Student: How does a binder grip a surface where greasy helical side chains lie among long, charged ones? That is the problem at this site on an ArsR family transcriptional regulator from Staphylothermus.

Target: MDIRRVLESENDPDKLLGDILRVLAMYRKLWVSEIISEIASLRKTLGEEEVGEEQVREALYKLMNENIVVGDRRTRTTFRGSVEEYLVELNITSDLANLINRDERLRKYLTEKYEALKQLSEK

Starting nanobody: DVQLVESGGGLVQPGGSLRLSCAASESDFGGGLAAWYRQGPGEQRELVAVIAFAGITAYADSVKGRFTISRDNAKNMVYLLMSNLRPEDTAVYYCNRLHEDPWGQGTQVTVSS

A model of the two together, with the target as the first chain:
């Protein structure tokens, strides 16, 4: 997988692969359900159409199969009982960090998130 | 629950510099978005800077070009390098993982006019 091409893509499915990398670059590690939620937030914040949960799962499993992200399957306790879910971690290399640091789409999202968080901090 | 401890504040002349540090009581600070906030006398707390795990940053307009947020994920530390300080930068400074943690006591920065 060509990470530069993925991060530069303006169209799904490569854009979605890139967005998963962006989300994990912000937080390092997230449960799959959290990744799905953050992708929805990213697309909404940037004024873009929603992406289906199944599309996110498929893209995420592709990244795991290519060892771009590392999945650790764990049991979570929920109200309805135990559920198995992957805890997904981005292993940042120097090359990936350099690409992420100049990624305009992530900078735009971080800026919008900053403005939203600024509103919450005012009290 | 992670306890965050701010340090490095003090009294400084206008134009001076300070480096603030934020340490986590446990090893968990190495993940997630980290931020510095500040609260001046009689003011609401305001967001100053954020840094993502991978190092990408965002700043308040009032501090752009003067302040630098950074992190050392191996040491579980977040920093704020403040340069060219002005009297309006006088505040108590707090670090947080974007409302995920209880607020610490903060560290006082006073820039004498």
């Amino acid at each position: 997988m060509d990470i530069r091409r993925v991060l530069e893509s303006e169209n799904d499915p490569d854009k979605l692969l890139g967005d998963i990398l962006r989300v994990l670059a912000m937080y390092r590690k997230l449960w799959v359900s959290e990744i799905i939620s953050e992708i929805a937030s990213l697309r909404k914040t940037l004024g873009e159409e929603e992406v289906g949960e199944e599309q996110v799962r498929e893209a995420l499993y592709k990244l795991m199969n290519e060892n771009i992200v590392v999945g650790d399957r764990r049991t979570r306790t929920t109200f309805r009982g135990s559920v198995e879910e992957y805890l997904v971690e981005l292993n940042i290399t120097s090359d990936l960090a350099n690409l992420i640091n100049r990624d305009e789409r992530l900078r735009k999202y971080l800026t919008e998130k900053y403005e939203a968080l600024k509103q919450l901090s005012e009290k | 629950d992670v306890q965050l401890v701010e340090s490095g504040g003090g009294l400084v002349q206008p134009g001076g510099s300070l480096r603030l540090s934020c340490a986590a009581s446990e090893s968990d600070f190495g993940g997630g978005l980290a931020a510095w906030y500040r609260q001046g006398p009689g003011e609401q707390r305001e967001l100053v800077a954020v840094i993502a795990f991978a190092g990408i940053t965002a700043y308040a307009d009032s501090v752009k070009g003067r302040f630098t947020i950074s992190r050392d994920n191996a040491k579980n530390m977040v920093y704020l390098l403040m340069s060219n300080l002005r009297p309006e930068d006088t505040a108590v400074y707090y670090c947080n993982r974007l409302h995920e943690d209880p607020w610490g006591q903060g560290t006082q920065v006073t820039v004498s006019s």

Tutor: It has to cover nonpolar patches while leaving polar groups with partners or water. Every structure and binding effect we discuss is computed, not measured. Numbering runs sequentially along each chain, without an antibody scheme.

At the start, the binder's CDR2 hydrogen-bonds to the backbone of target A25 and M26. CDR2, CDR3 and framework residues also lie along the target helix bearing L110, Y114 and L117. Each variant is compared with the template, the best design so far.

Student: Is the effect of G32R, in CDR1, on affinity positive, negative or null?

Tutor: Negative, by prediction. Glycine grazes target M26 and Y27, while arginine finds no steady partner. Binder D28 gains a salt bridge to target R28, but packing against target K113 and L117 is lost. The loop may need glycine's flexibility here.

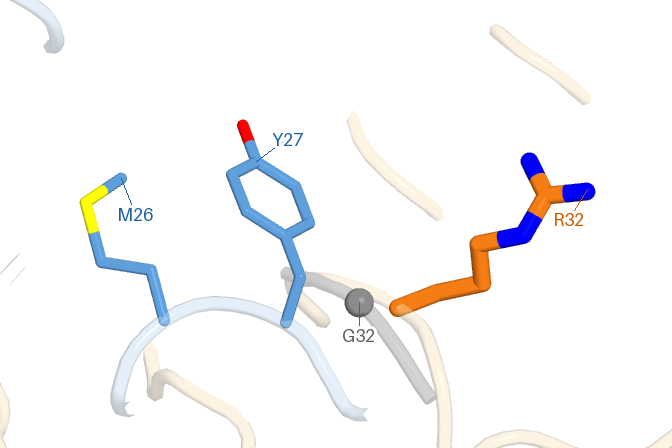
G32R near target M26 and Y27, with the old side chain gray, the new one orange and target residues blue. Here and below, any dashes link polar atoms that lie close in one sampled model; the discussion ignores those that don't recur across predictions.

Student: Would G31I in CDR1, together with A58V in CDR2, tighten or loosen the grip?

Tutor: Tighten it, in the model, and both enter the template. Glycine 31 brushes target Y27 and R28, whereas isoleucine makes no lasting contact. Valine 58 meets target L110 and Y114 as alanine does, though binder V50 loses L110. Extra nonpolar bulk plausibly suits that patch, but neither mutation can be credited alone.

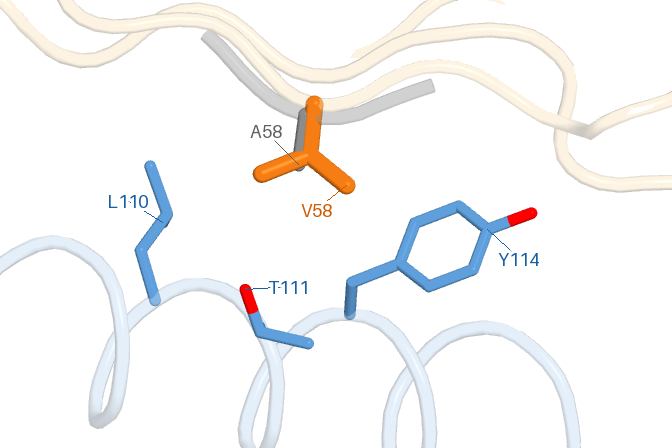
A58V with target L110, T111 and Y114.

Student: With G32A, does the binder become less sticky toward the target?

Tutor: Yes, it is predicted to be less sticky. Alanine rests against target Y27, where glycine only skims M26, Y27 and R28, so the contacts don't explain the loss. Since arginine also does worse, I suspect a backbone shape that favors glycine.

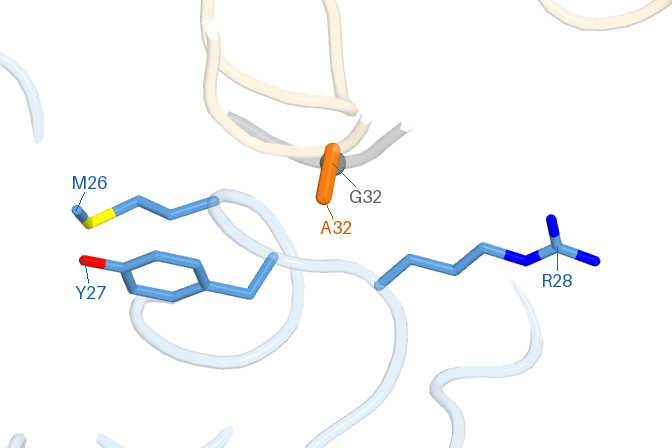
G32A with target M26, Y27 and R28.

Student: What is the impact of I56Y, in CDR2, on binding strength?

Tutor: Computed binding strength decreases. Isoleucine nestles against target L106, R107 and L110, with a backbone hydrogen bond to N101. Tyrosine keeps only R107 and L110. Its long, flat ring probably fits this recess less well than a compact branched chain.

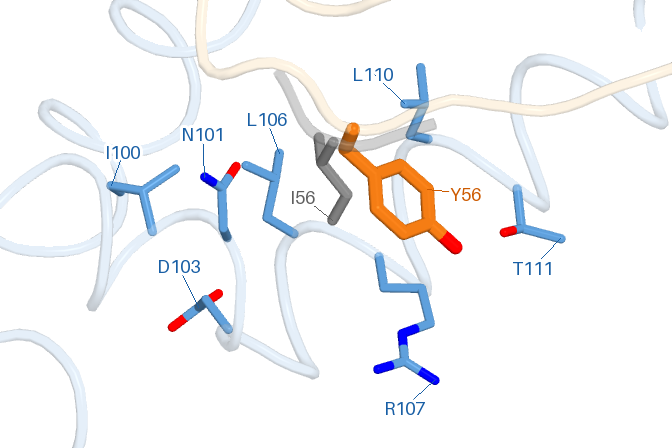
I56Y with target N101, L106, R107 and L110.

Student: Suppose we introduce A54H in CDR2 and H99I in CDR3. What happens to binding?

Tutor: Predicted binding decreases. Histidine 54 keeps the backbone bond to target A25, but trades I100 and the N101 hydrogen bond for contact with I92. Binder F53 also loses its bond to A25. Position 99 goes from grazing target L117 to packing against L117 and L120, and binder F29 gains contacts. Crowding at 54 may outweigh those gains, though the mutations aren't separated.

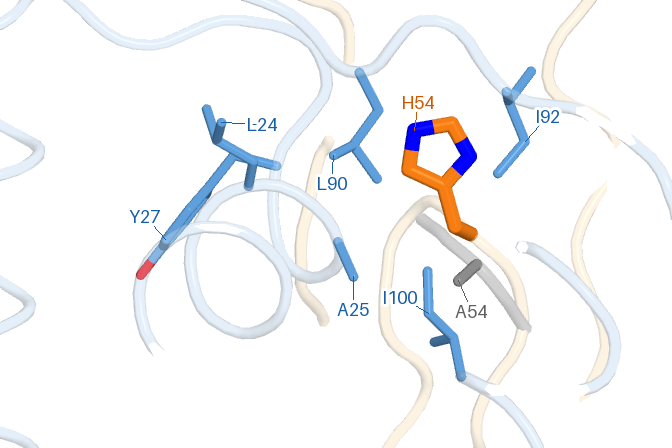
A54H with target A25, I92 and I100.

Student: Is the effect of L33I, in CDR1, positive, negative or null?

Tutor: About null, as modelled, so leucine stays. Both isomers lie against target M26 and Y27 and bond backbone to backbone with M26. The branching point seems to matter little.

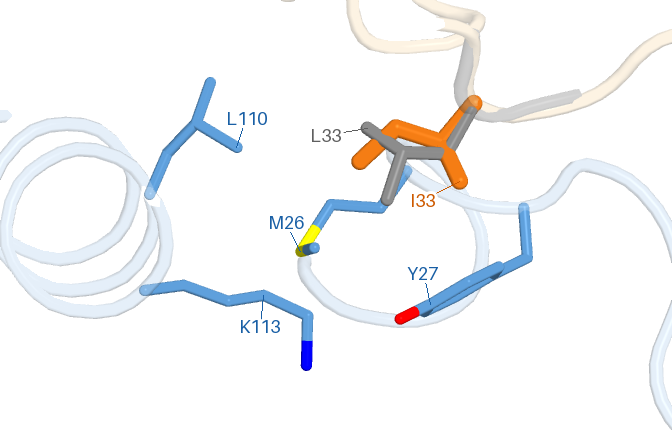
L33I with target M26, Y27, L110 and K113.

Student: Would F53I, in CDR2, tighten or loosen the grip?

Tutor: Loosen it greatly, the prediction says. Phenylalanine leans on target R28 while its backbone bonds to A25 and M26. Isoleucine touches A25, M26, Y27 and I92, but gives up R28 and the M26 bond. Branching next to the backbone may disturb that pairing, which added nonpolar contact apparently cannot replace.

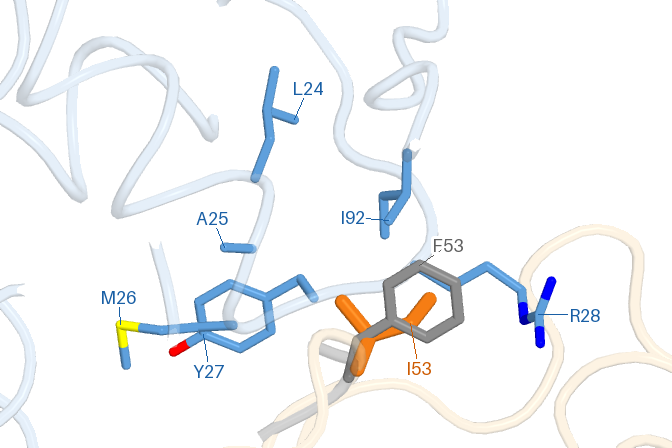
F53I with target A25, M26, Y27, R28 and I92.

Student: Does L33P make the binder less sticky?

Tutor: No, it is expected to be about equally sticky, and the template stands. Proline has no amide hydrogen, and the backbone bond to target M26 disappears. The binder shifts: proline still touches target M26 and Y27, and now reaches L110 and Y114, with binder A35 and Y37 also meeting Y114. CDR2 loses hydrogen bonds to target A25 and N101, so gains and losses seem to cancel.

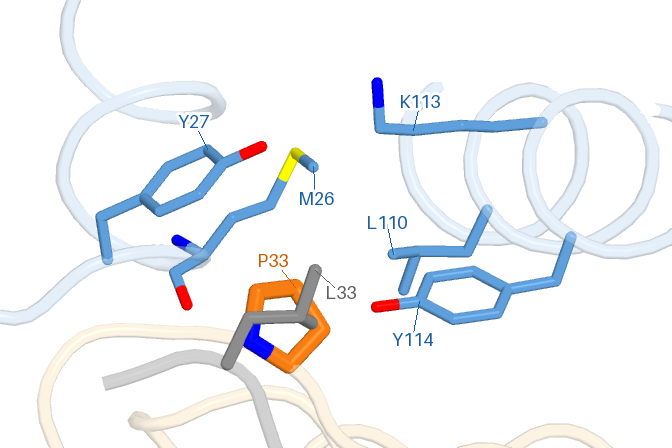
L33P with target M26, Y27, L110 and Y114.

Student: How does A54V alone affect binding strength?

Tutor: Predicted strength increases, making this the new template. Valine preserves alanine's hydrogen bonds to target A25 and N101 and its packing against A25 and I100, and adds packing against N101. Binder I56 loses its N101 bond, while binder D28 and F29 pick up target K29. A small increase in nonpolar volume probably fills space without displacing the loop.

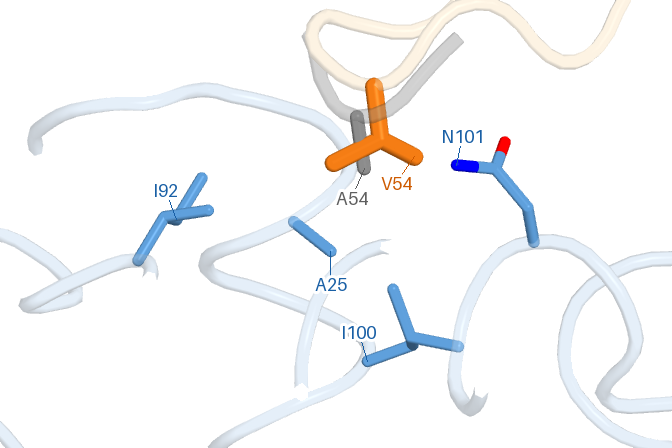
A54V with target A25, I92, I100 and N101.

Student: And if we introduce F53S, what happens to binding?

Tutor: It stays roughly put in the prediction, so F53 remains. Serine loses target I92 but retains R28 and the backbone bonds to A25 and M26. Binder F29 moves from target K29 to W31. Set beside isoleucine, this suggests that backbone pairing matters more than the ring.

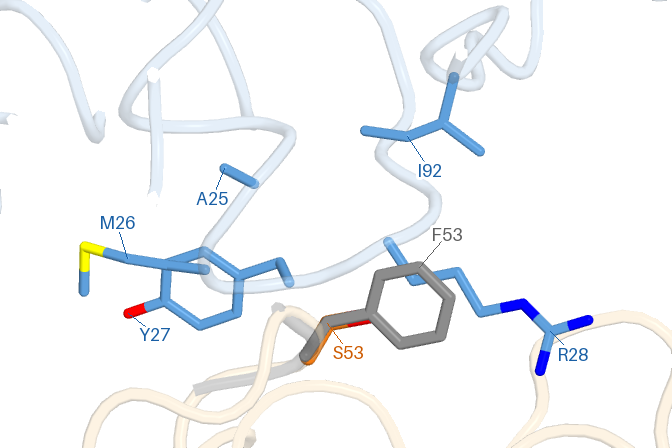
F53S with target A25, M26, R28 and I92.

Student: Is the effect of Y59W, in CDR2, positive, negative or null?

Tutor: The computed effect is negative. Either ring makes only glancing contact with target Y114. Farther away, binder Y37 loses target S121, and binder Q44 loses its hydrogen bond to the backbone of target E122. The bigger ring may unsettle the framework's seating, but local contacts don't show how.

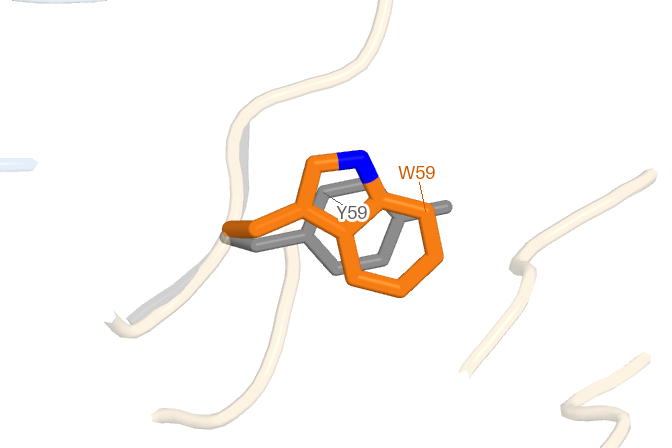
Y59W, with no target residue close enough to be drawn.

Student: Would G30T in CDR1 with F53W tighten or loosen the grip?

Tutor: Likely neither, by the model, and the template is unchanged. Threonine settles against target R28, which glycine only brushes. Tryptophan keeps target R28, I92 and the M26 backbone bond, but touches A25 without bonding to it. Contacts with target K29 and S121 also go. The mutations could offset each other, though M26 pairing again survives in a tolerated variant.

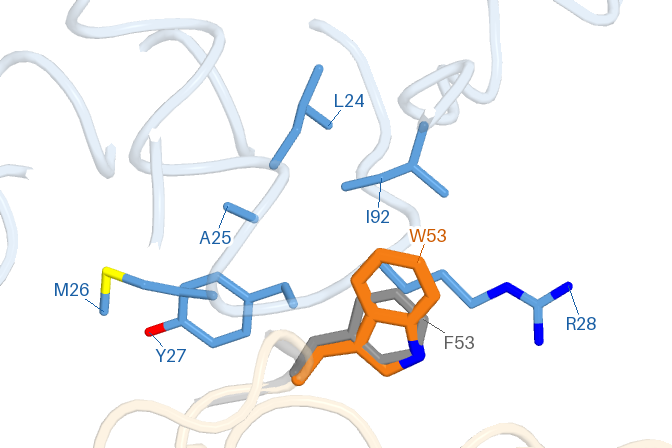
F53W with target A25, M26, R28 and I92.

Student: With F29W, in CDR1, is the binder less sticky?

Tutor: No, its predicted stickiness is much the same, so we keep F29. Both residues contact target L87 and hydrogen-bond through the backbone to R28. Tryptophan swaps target K29 for W31, apparently an even exchange.

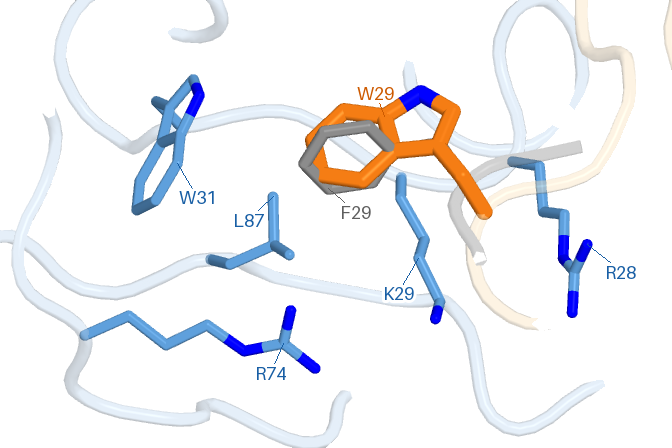
F29W with target R28, K29, W31 and L87.

Student: What does L98G, in CDR3, do to binding strength?

Tutor: Modelled strength increases, and G98 joins the template. Leucine presses on target L117, which glycine hardly reaches, but neighboring binder H99 now packs against target L120. Hydrogen bonds from binder D28 to target K29 and from binder V54 to target N101 disappear. Less bulk or more flexibility may let CDR3 settle, though the contacts explain the gain only partly.

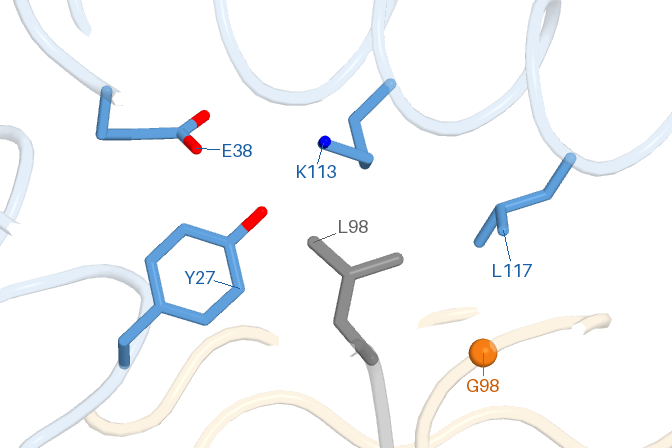
L98G with target Y27, K113 and L117.

Student: Suppose we introduce T57V, in CDR2. What happens?

Tutor: Expected binding stays about level, and threonine remains. Replacing its hydroxyl with a methyl leaves the position grazing target L110, without its backbone hydrogen bond to R107. Binder I56 gains packing against R107, which may compensate.

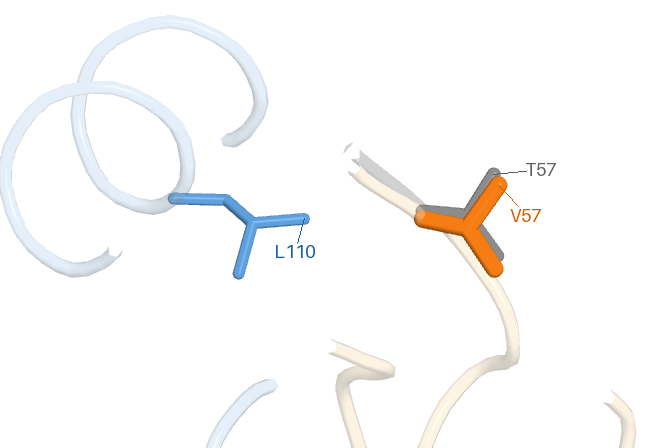
T57V near target L110.

Student: Is the effect of G30I with V54A positive, negative or null?

Tutor: Negative, as predicted by the model. Isoleucine 30 gains packing against target R28, but binder F29 loses its R28 hydrogen bond and its contact with target L87. Alanine 54 keeps target A25 and loses I100. That agrees with valine's earlier advantage, although G30I may share responsibility.

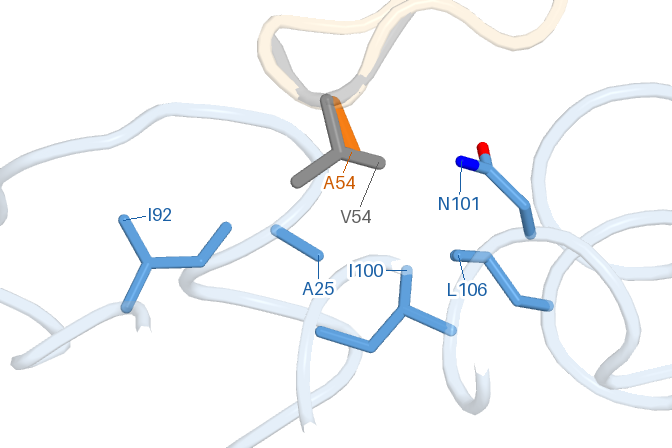
V54A with target A25, I100 and N101.

Student: Which design comes out best overall?

Tutor: The template carrying G31I, A54V, A58V and L98G. It is predicted to bind far better than the start, with a confidently modelled interface.

Final nanobody: DVQLVESGGGLVQPGGSLRLSCAASESDFGIGLAAWYRQGPGEQRELVAVIAFVGITVYADSVKGRFTISRDNAKNMVYLLMSNLRPEDTAVYYCNRGHEDPWGQGTQVTVSS

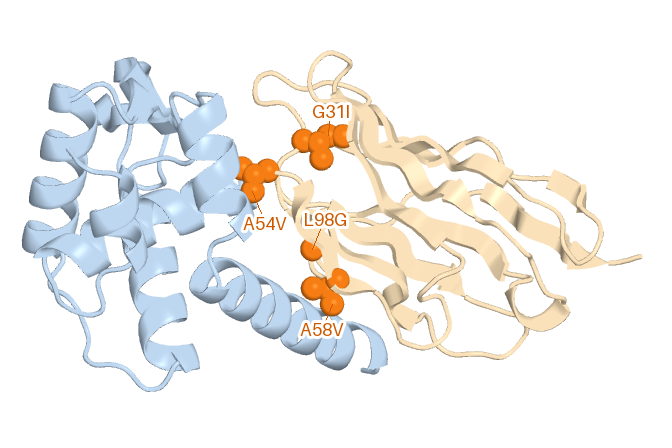
The final complex, with the target pale blue, the binder pale orange and side chains that differ from the start as orange spheres.

Student: So what does this target want from a binder?

Tutor: The predictions favor backbone pairing with target A25 and M26, supplied by binder positions 33, 53 and 54. Position 53 accepts phenylalanine or serine, and tryptophan alongside G30T.

Around that pairing, they favor compact nonpolar side chains: valine at 54 against target A25 and I100, and isoleucine at 56 against L106 and L110. Valine at 58 covers target L110 and Y114, though its benefit appears only together with G31I. Binder L47 and V50 also cover Y114, Y37 and Q44 hold the helix end, and either aromatic tried at 29 suits target L87. Glycine is preferred at 32 and 98.

They disfavor isoleucine at 53 most strongly, along with arginine or alanine at 32, tyrosine at 56, tryptophan at 59 and possibly histidine at 54. Added bulk seems to help only where it leaves the backbone pairing and the neighboring contacts largely in place.